Stepwise edits to a minibinder against a bacterial FlgD/Vpr Ig-like domain-containing protein

The starting design was a 63-residue minibinder that set a helix and part of a β-sheet against the target, a bacterial FlgD/Vpr Ig-like domain-containing protein. All structures and binding changes described here were computed, and none was measured in the laboratory.

Target sequence: MPGGKGPESHGIASLDRFTLGQNQPNPFNPLTRIQYRVGNDQMVVHSNLEIYNILGQRVKTLVNEPKTSGIHEIIWDGKDENGEEVASGIYFYRLTAGDYSETKTMLLLR

Starting binder sequence: DIETVPITIPLGPDADADAQYRALAARHRREIARSEADKVRFDIRLIDPNGNVMEGDMTVEKQ

Co-folded model of the target and the binder:
Amino acid sequence: MPGGKGPESHGIASLDRFTLGQNQPNPFNPLTRIQYRVGNDQMVVHSNLEIYNILGQRVKTLVNEPKTSGIHEIIWDGKDENGEEVASGIYFYRLTAGDYSETKTMLLLR
Amino acid sequence: DIETVPITIPLGPDADADAQYRALAARHRREIARSEADKVRFDIRLIDPNGNVMEGDMTVEKQ
């Protein structure tokens, strides 16, 4: 069986690059910007960006929707799904889209 | 130049987020003070009680 790419993503230059950027600012209080890239210029890819605490518990889902190819940005305001401020600490953020998955870490200092 | 510090955090079934944060902050502070590099990159590996692994990295500039 061929690898994890479908025919629709085939043959387009610069097209399959997915990236997850380091948040900025880092450390942050309480606003930080996360930039990411969705590959394949001719596809919409369902993308998920989630925040986890140091116990591995999900804190917030920032993105859970189809995204066009290209550069995207999202802001996290240091609040959980209930709108409550989370504590100072180390948080993971994970981008998944198709077969792509990458996780980075950020430091919230109130 | 950049020095990379791997950190593994195994969580027990009664793990405490505040205690884990304080331990990691102390480790972070010690490694930054020790390092002579311009930047320190922490490669953090979290292992939850079920054995699931979450890995992420973070880079801190020394001042």
């Amino acid at each position: 069986m061929p690898g994890g790419k479908g025919p629709e993503s085939h043959g387009i230059a610069s097209l399959d690059r997915f990236t997850l950027g380091q948040n900025q600012p880092n450390p942050f209080n309480p606003l930080t910007r996360i930039q990411y890239r969705v590959g394949n210029d001719q596809m919409v890819v369902h993308s998920n960006l989630e925040i986890y605490n140091i116990l591995g518990q999900r804190v917030k889902t920032l993105v859970n929707e189809p995204k066009t190819s290209g550069i995207h940005e999202i802001i996290w305001d240091g609040k959980d799904e209930n709108g409550e401020e989370v504590a100072s600490g180390i948080y993971f953020y994970r981008l998944t889209a198709g077969d792509y998955s990458e996780t980075k870490t950020m430091l919230l200092l109130r | 130049d950049i020095e990379t510090v791997p950190i593994t955090i195994p969580l027990g079934p009664d793990a405490d987020a505040d205690a884990q944060y304080r331990a990691l902050a102390a480790r972070h502070r010690r490694e930054i003070a020790r390092s002579e590099a311009d930047k320190v990159r922490f490669d953090i590996r979290l292992i939850d009680p079920n054995g699931n692994v979450m890995e992420g990295d973070m880079t801190v500039e020394k001042q």

Binder residues Ile9, Leu11, Ala17 and Gln20 rested on a target loop bearing Ile54 and Leu55, while helix residues Tyr21 and Leu24 met target Gly89 and Ile90. From the binder's sheet, Ile44, Leu46 and Met54 gathered around target Phe92, and Asp57 and Met58 lay along the target strand from Lys104 to Met106.

Step 1. The edit M54I was modeled, and it appeared to impair binding. Binder Met54, in the third strand, had packed against target Tyr52 and Phe92, but the isoleucine variant could not be placed with confidence. A shorter, β-branched side chain may have fitted these rings less well than flexible methionine. The edit was discarded.

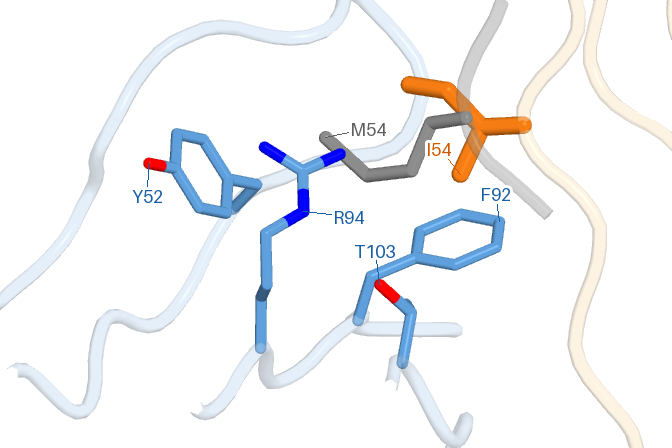
The M54I edit with target Tyr52, Phe92, Arg94 and Thr103, showing the old side chain in gray, the new one in orange and target residues in blue. Throughout, dashed lines are the polar contacts of just the one model drawn; the text counts only contacts that most of the models share.

Step 2. The L11R variant was predicted to keep about the affinity of the working design. Binder loop residue Leu11 had leaned on target Leu55, whereas arginine found no consistent partner. New contacts elsewhere, including binder His28 with target Ile90 and binder Met58 with target Asn26, may have offset the loss. Leucine was retained.

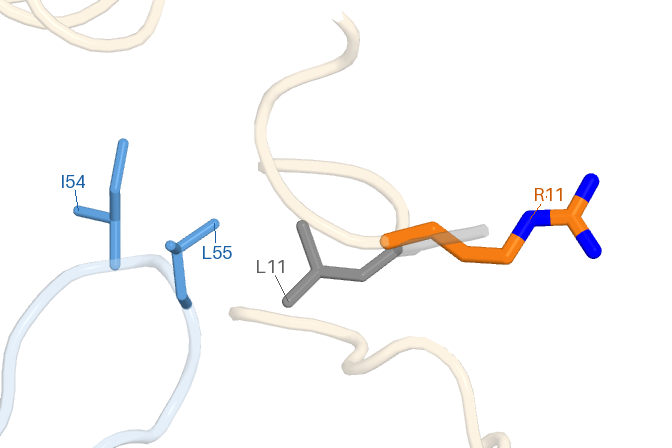
The L11R edit beside target Ile54 and Leu55.

Step 3. With D57P installed, the design was modeled as an inferior binder. Asp57, in the binder's third strand, had formed a salt bridge with target Lys104 and a backbone hydrogen bond with target Thr105. The variant had no reliable pose and was dropped. Proline lacks both the charge and the backbone NH, and may also have distorted the strand.

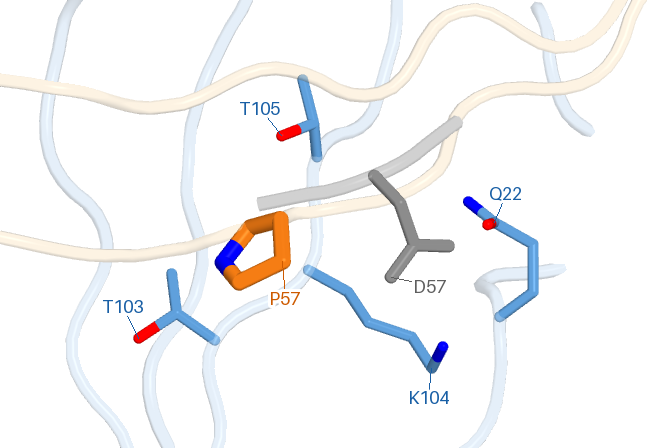
The D57P edit, laid onto the earlier design's pose, with target Gln22, Thr103, Lys104 and Thr105.

Step 4. The paired edits L11K and A17V were computed to be roughly level with the working design. Binder Leu11 and helix residue Ala17 had both packed on target Leu55; lysine made no lasting contact, and valine only grazed it. Binder His28, Arg29 and Met58 gained contacts elsewhere, perhaps in compensation. Neither edit was kept.

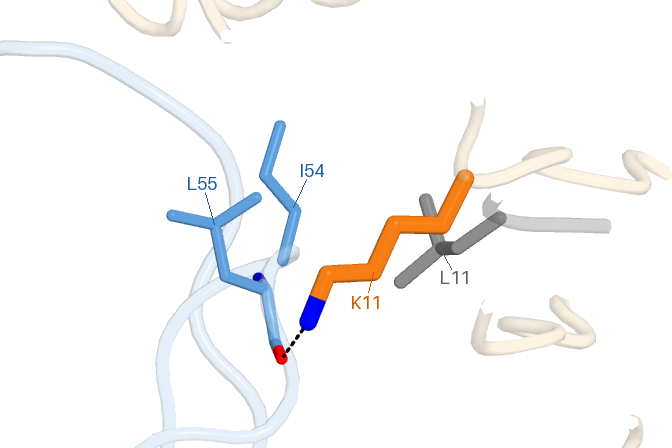
The L11K edit beside target Ile54 and Leu55.

Step 5. E55H was predicted to be unfavorable for binding. Glu55, in the binder's third strand, had only brushed target Phe92 and Thr103, yet the histidine variant gave no dependable pose. Such marginal contacts did not explain the outcome. Glutamate stayed.

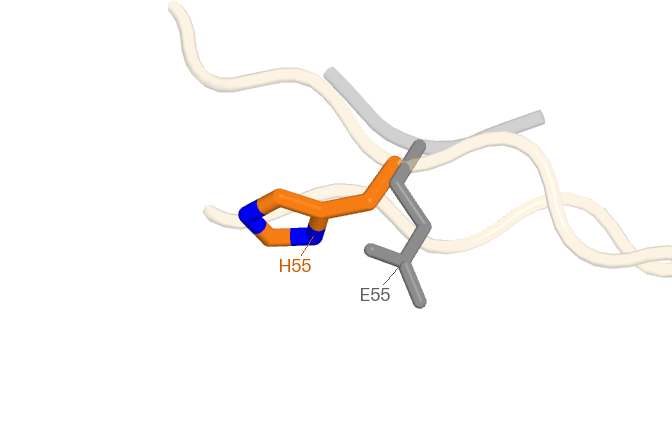
The E55H edit, with no target residue close enough to be drawn.

Step 6. Y21N was modeled, and it appeared to enhance binding greatly. Tyr21, on the binder helix, had packed only against target Gly89. Asparagine contacted target Ile54, Gly89 and Ile90, and formed hydrogen bonds to Tyr91 and the Ile90 backbone. Binder Asp18, Leu24 and His28 also gained contacts, suggesting that the compact amide let the helix settle closer while satisfying polar groups on the target strand. This variant became the working design.

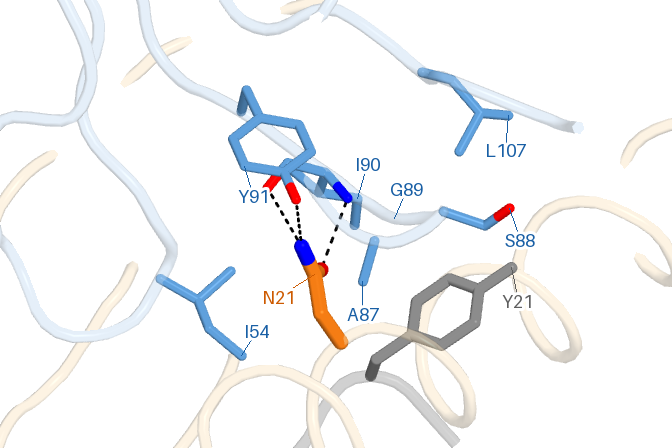
The Y21N edit with target Ile54, Ala87 through Tyr91, and Leu107.

Step 7. The Q20V variant was expected to lose affinity. Gln20, on the binder helix, had lightly touched target Ile54 and Leu55, and valine packed directly on Ile54. However, binder Asn21 lost its hydrogen bond to target Tyr91, and binder Leu11 and Thr59 each lost a contact. The added hydrophobic packing may have shifted the helix, and the edit was rejected.

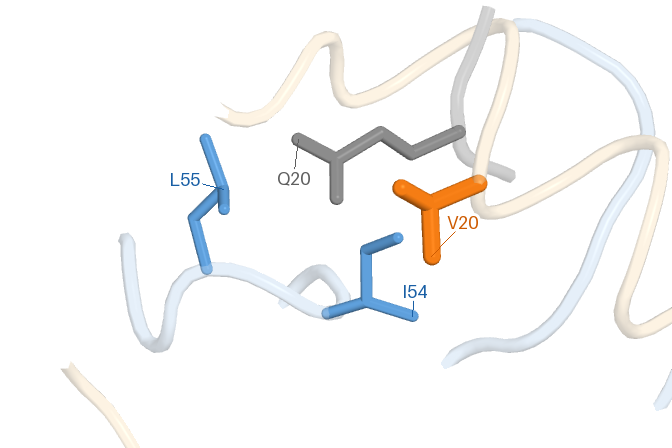
The Q20V edit beside target Ile54 and Leu55.

Step 8. With A25N installed, the design was predicted to be a far poorer binder. Ala25, one helical turn beyond binder Asn21, had sat against target Ser88. No confident placement emerged for the variant, probably because this close approach left little room beyond a methyl group. Alanine was retained.

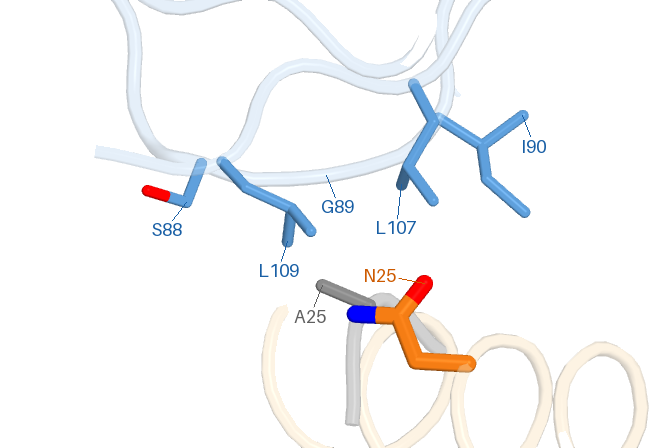
The A25N edit with target Ser88, Gly89, Ile90, Leu107 and Leu109.

Step 9. Together, L46I and E61P placed the design above the working design in predicted binding. In the binder's second strand, Ile46 packed on target Ile54 and Phe92 as leucine had; in the third, Pro61 skimmed target Asn26 as glutamate had. The differences lay elsewhere. Binder Arg22 gained packing on target Ala87 and a backbone hydrogen bond with Ser88, and binder Arg29 bonded to the backbone of target Arg110. Binder Asp57 and Thr59 lost hydrogen bonds to target Thr105 and Gln22, respectively. The interface seemed to shift toward the helix, although neither edit could be credited alone. Both were carried forward.

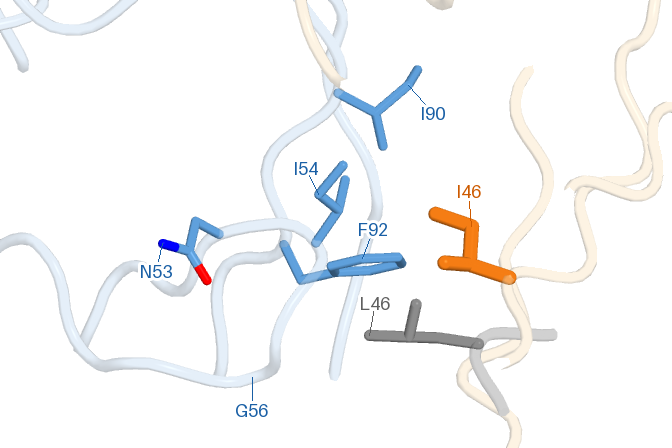
The L46I edit with target Asn53, Ile54, Gly56, Ile90 and Phe92.

Step 10. N21M was computed to be strongly unfavorable for binding. Binder Asn21 had nestled against target Ile54, Gly89 and Ile90, bonding to Ile90 and Tyr91, whereas the methionine variant could not be docked with any certainty. Together with the earlier tyrosine, this suggested that the site suited a short hydrogen-bonding side chain better than a larger one. Asparagine stayed.

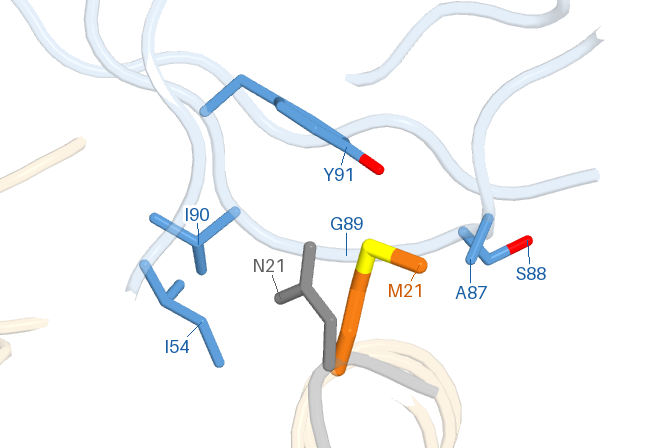
The N21M edit, laid onto the earlier design's pose, with target Ile54 and Ala87 through Tyr91.

Step 11. I9V was modeled, and it appeared to improve binding. By this stage Ile9, in the binder's first strand, had no stable target contact, and neither did valine. Binder Met54 gained packing on target Ile54, while binder Arg22 lost its packing on target Ala87. The effect was presumably indirect, and the contacts did not clearly account for it. The edit joined the working design.

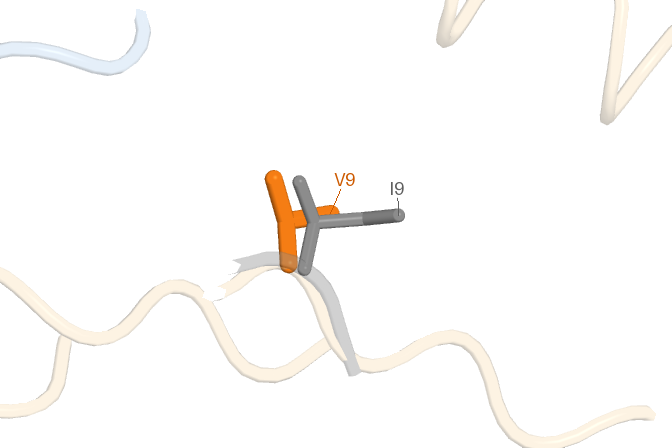
The I9V edit, with no target residue close enough to be drawn.

Step 12. The E55Q variant was predicted to hold about the same affinity. Both glutamate and glutamine at this binder strand position only grazed target Phe92. The negative charge thus seemed dispensable, making its removal an unlikely explanation for the histidine result in step 5. The working design was unchanged.

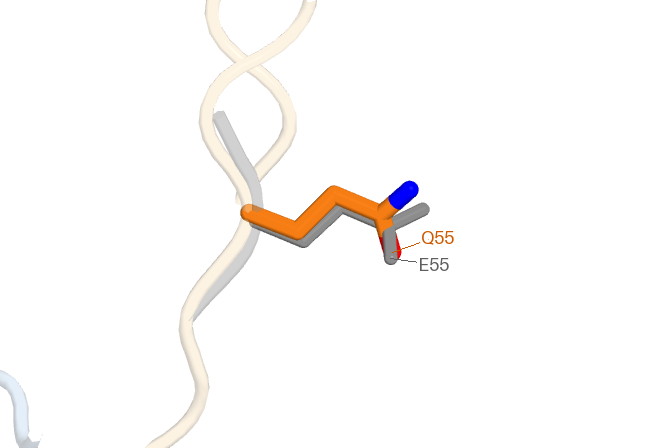
The E55Q edit, with no target residue close enough to be drawn.

Step 13. With R29D installed, the design was modeled as a much weaker binder. Arg29, on the binder helix, had packed on target Leu109 and hydrogen-bonded to the backbone of Arg110. Aspartate kept the packing but not the bond, plausibly because it is short and cannot donate one. Binder Met54 also left target Ile54, and gains at binder Leu11, Ile44 and Asp57 evidently did not compensate. The edit was discarded.

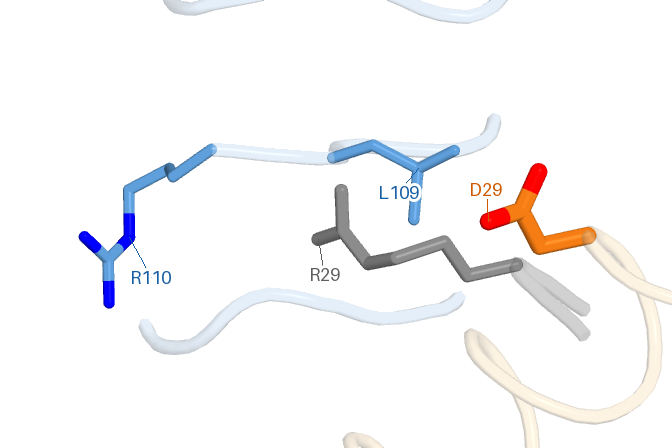
The R29D edit beside target Leu109 and Arg110.

Step 14. R29W fell below the working design in predicted binding. Tryptophan likewise packed on target Leu109 without bonding to Arg110. Despite some gains elsewhere, the hydrogen bond from binder Asn21 to target Tyr91 disappeared, as did contacts at binder Ala25 and Met54. Both replacements suggested that packing alone could not stand in for arginine's long, hydrogen-donating side chain, which was kept.

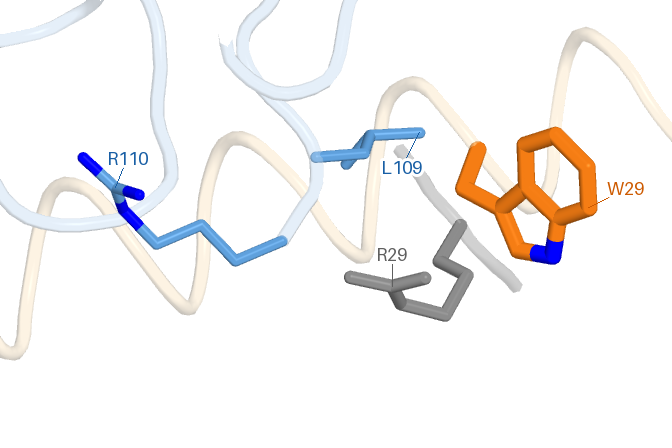
The R29W edit beside target Leu109 and Arg110.

Step 15. L11Y was predicted to be highly unfavorable for binding. Tyrosine in the binder loop packed on target Leu55 just as leucine had, and binder Gln20 moved onto target Ile54. These contacts did not explain so large a loss. Since flexible arginine and lysine had been tolerated in an earlier background, the rigid ring may have been hard to accommodate. Leucine was retained.

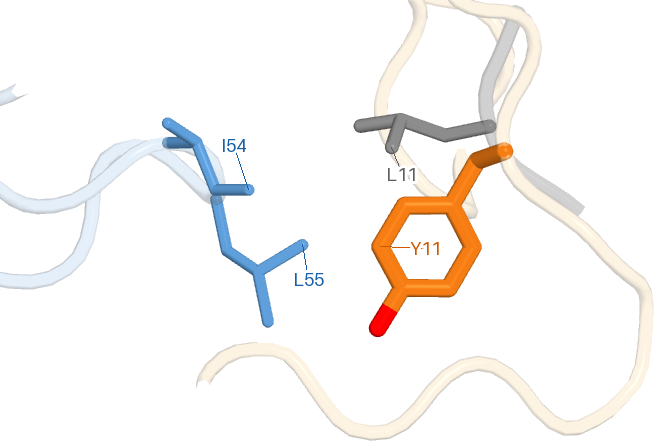
The L11Y edit beside target Ile54 and Leu55.

Step 16. Q20L was modeled, and it appeared to impair binding severely. Leucine packed on target Ile54, which binder Gln20 had only brushed, and binder Asn21 gained a contact with target Ser88. As with valine, firmer hydrophobic contact here may have displaced the helix, though the size of the loss remained unexplained. The edit was not kept.

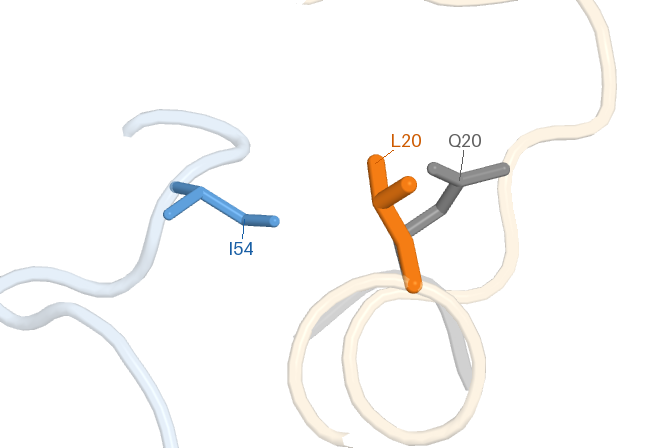
The Q20L edit beside target Ile54.

The best design overall came from step 11 and carried I9V, Y21N, L46I and E61P. It was predicted to bind far better than the starting design, with a confidently modeled interface.

Final binder sequence: DIETVPITVPLGPDADADAQNRALAARHRREIARSEADKVRFDIRIIDPNGNVMEGDMTVPKQ

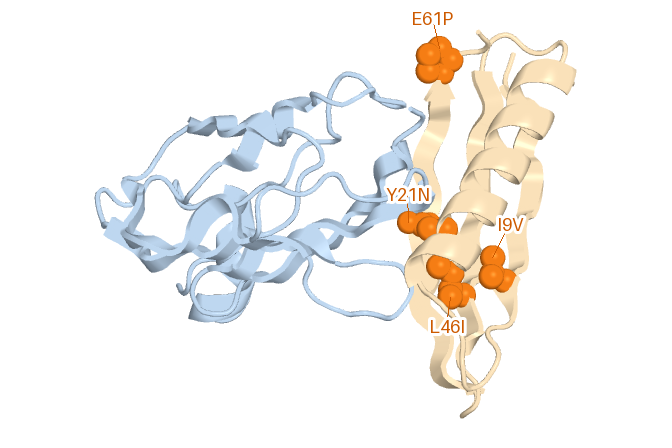
The final complex, with the target in pale blue, the binder in pale orange and side chains that differ from the start as orange spheres.

The predictions favored a binder helix lying close along target Ala87 through Tyr91 and reaching Leu109 and Arg110. On that helix, they favored a short amide at position 21 to bond with target Ile90 and Tyr91, a small residue at 25 against target Ser88, and arginine at 29 to reach the Arg110 backbone. Hydrophobic side chains carried much of the remaining interface: binder Leu24 and Ile44 covered target Ile90, Ile46 and flexible Met54 covered target Ile54 and Phe92, and Met58 lay on target Thr105 through Leu107.

The predictions disfavored larger side chains at binder positions 21 and 25, aspartate or tryptophan at 29, and valine or leucine in place of polar Gln20. They also disfavored tyrosine at 11, isoleucine at 54, histidine at 55 and proline at 57. Added hydrophobic contact did not by itself improve modeled binding, and the largest predicted gain came from a small polar side chain that met the target's backbone.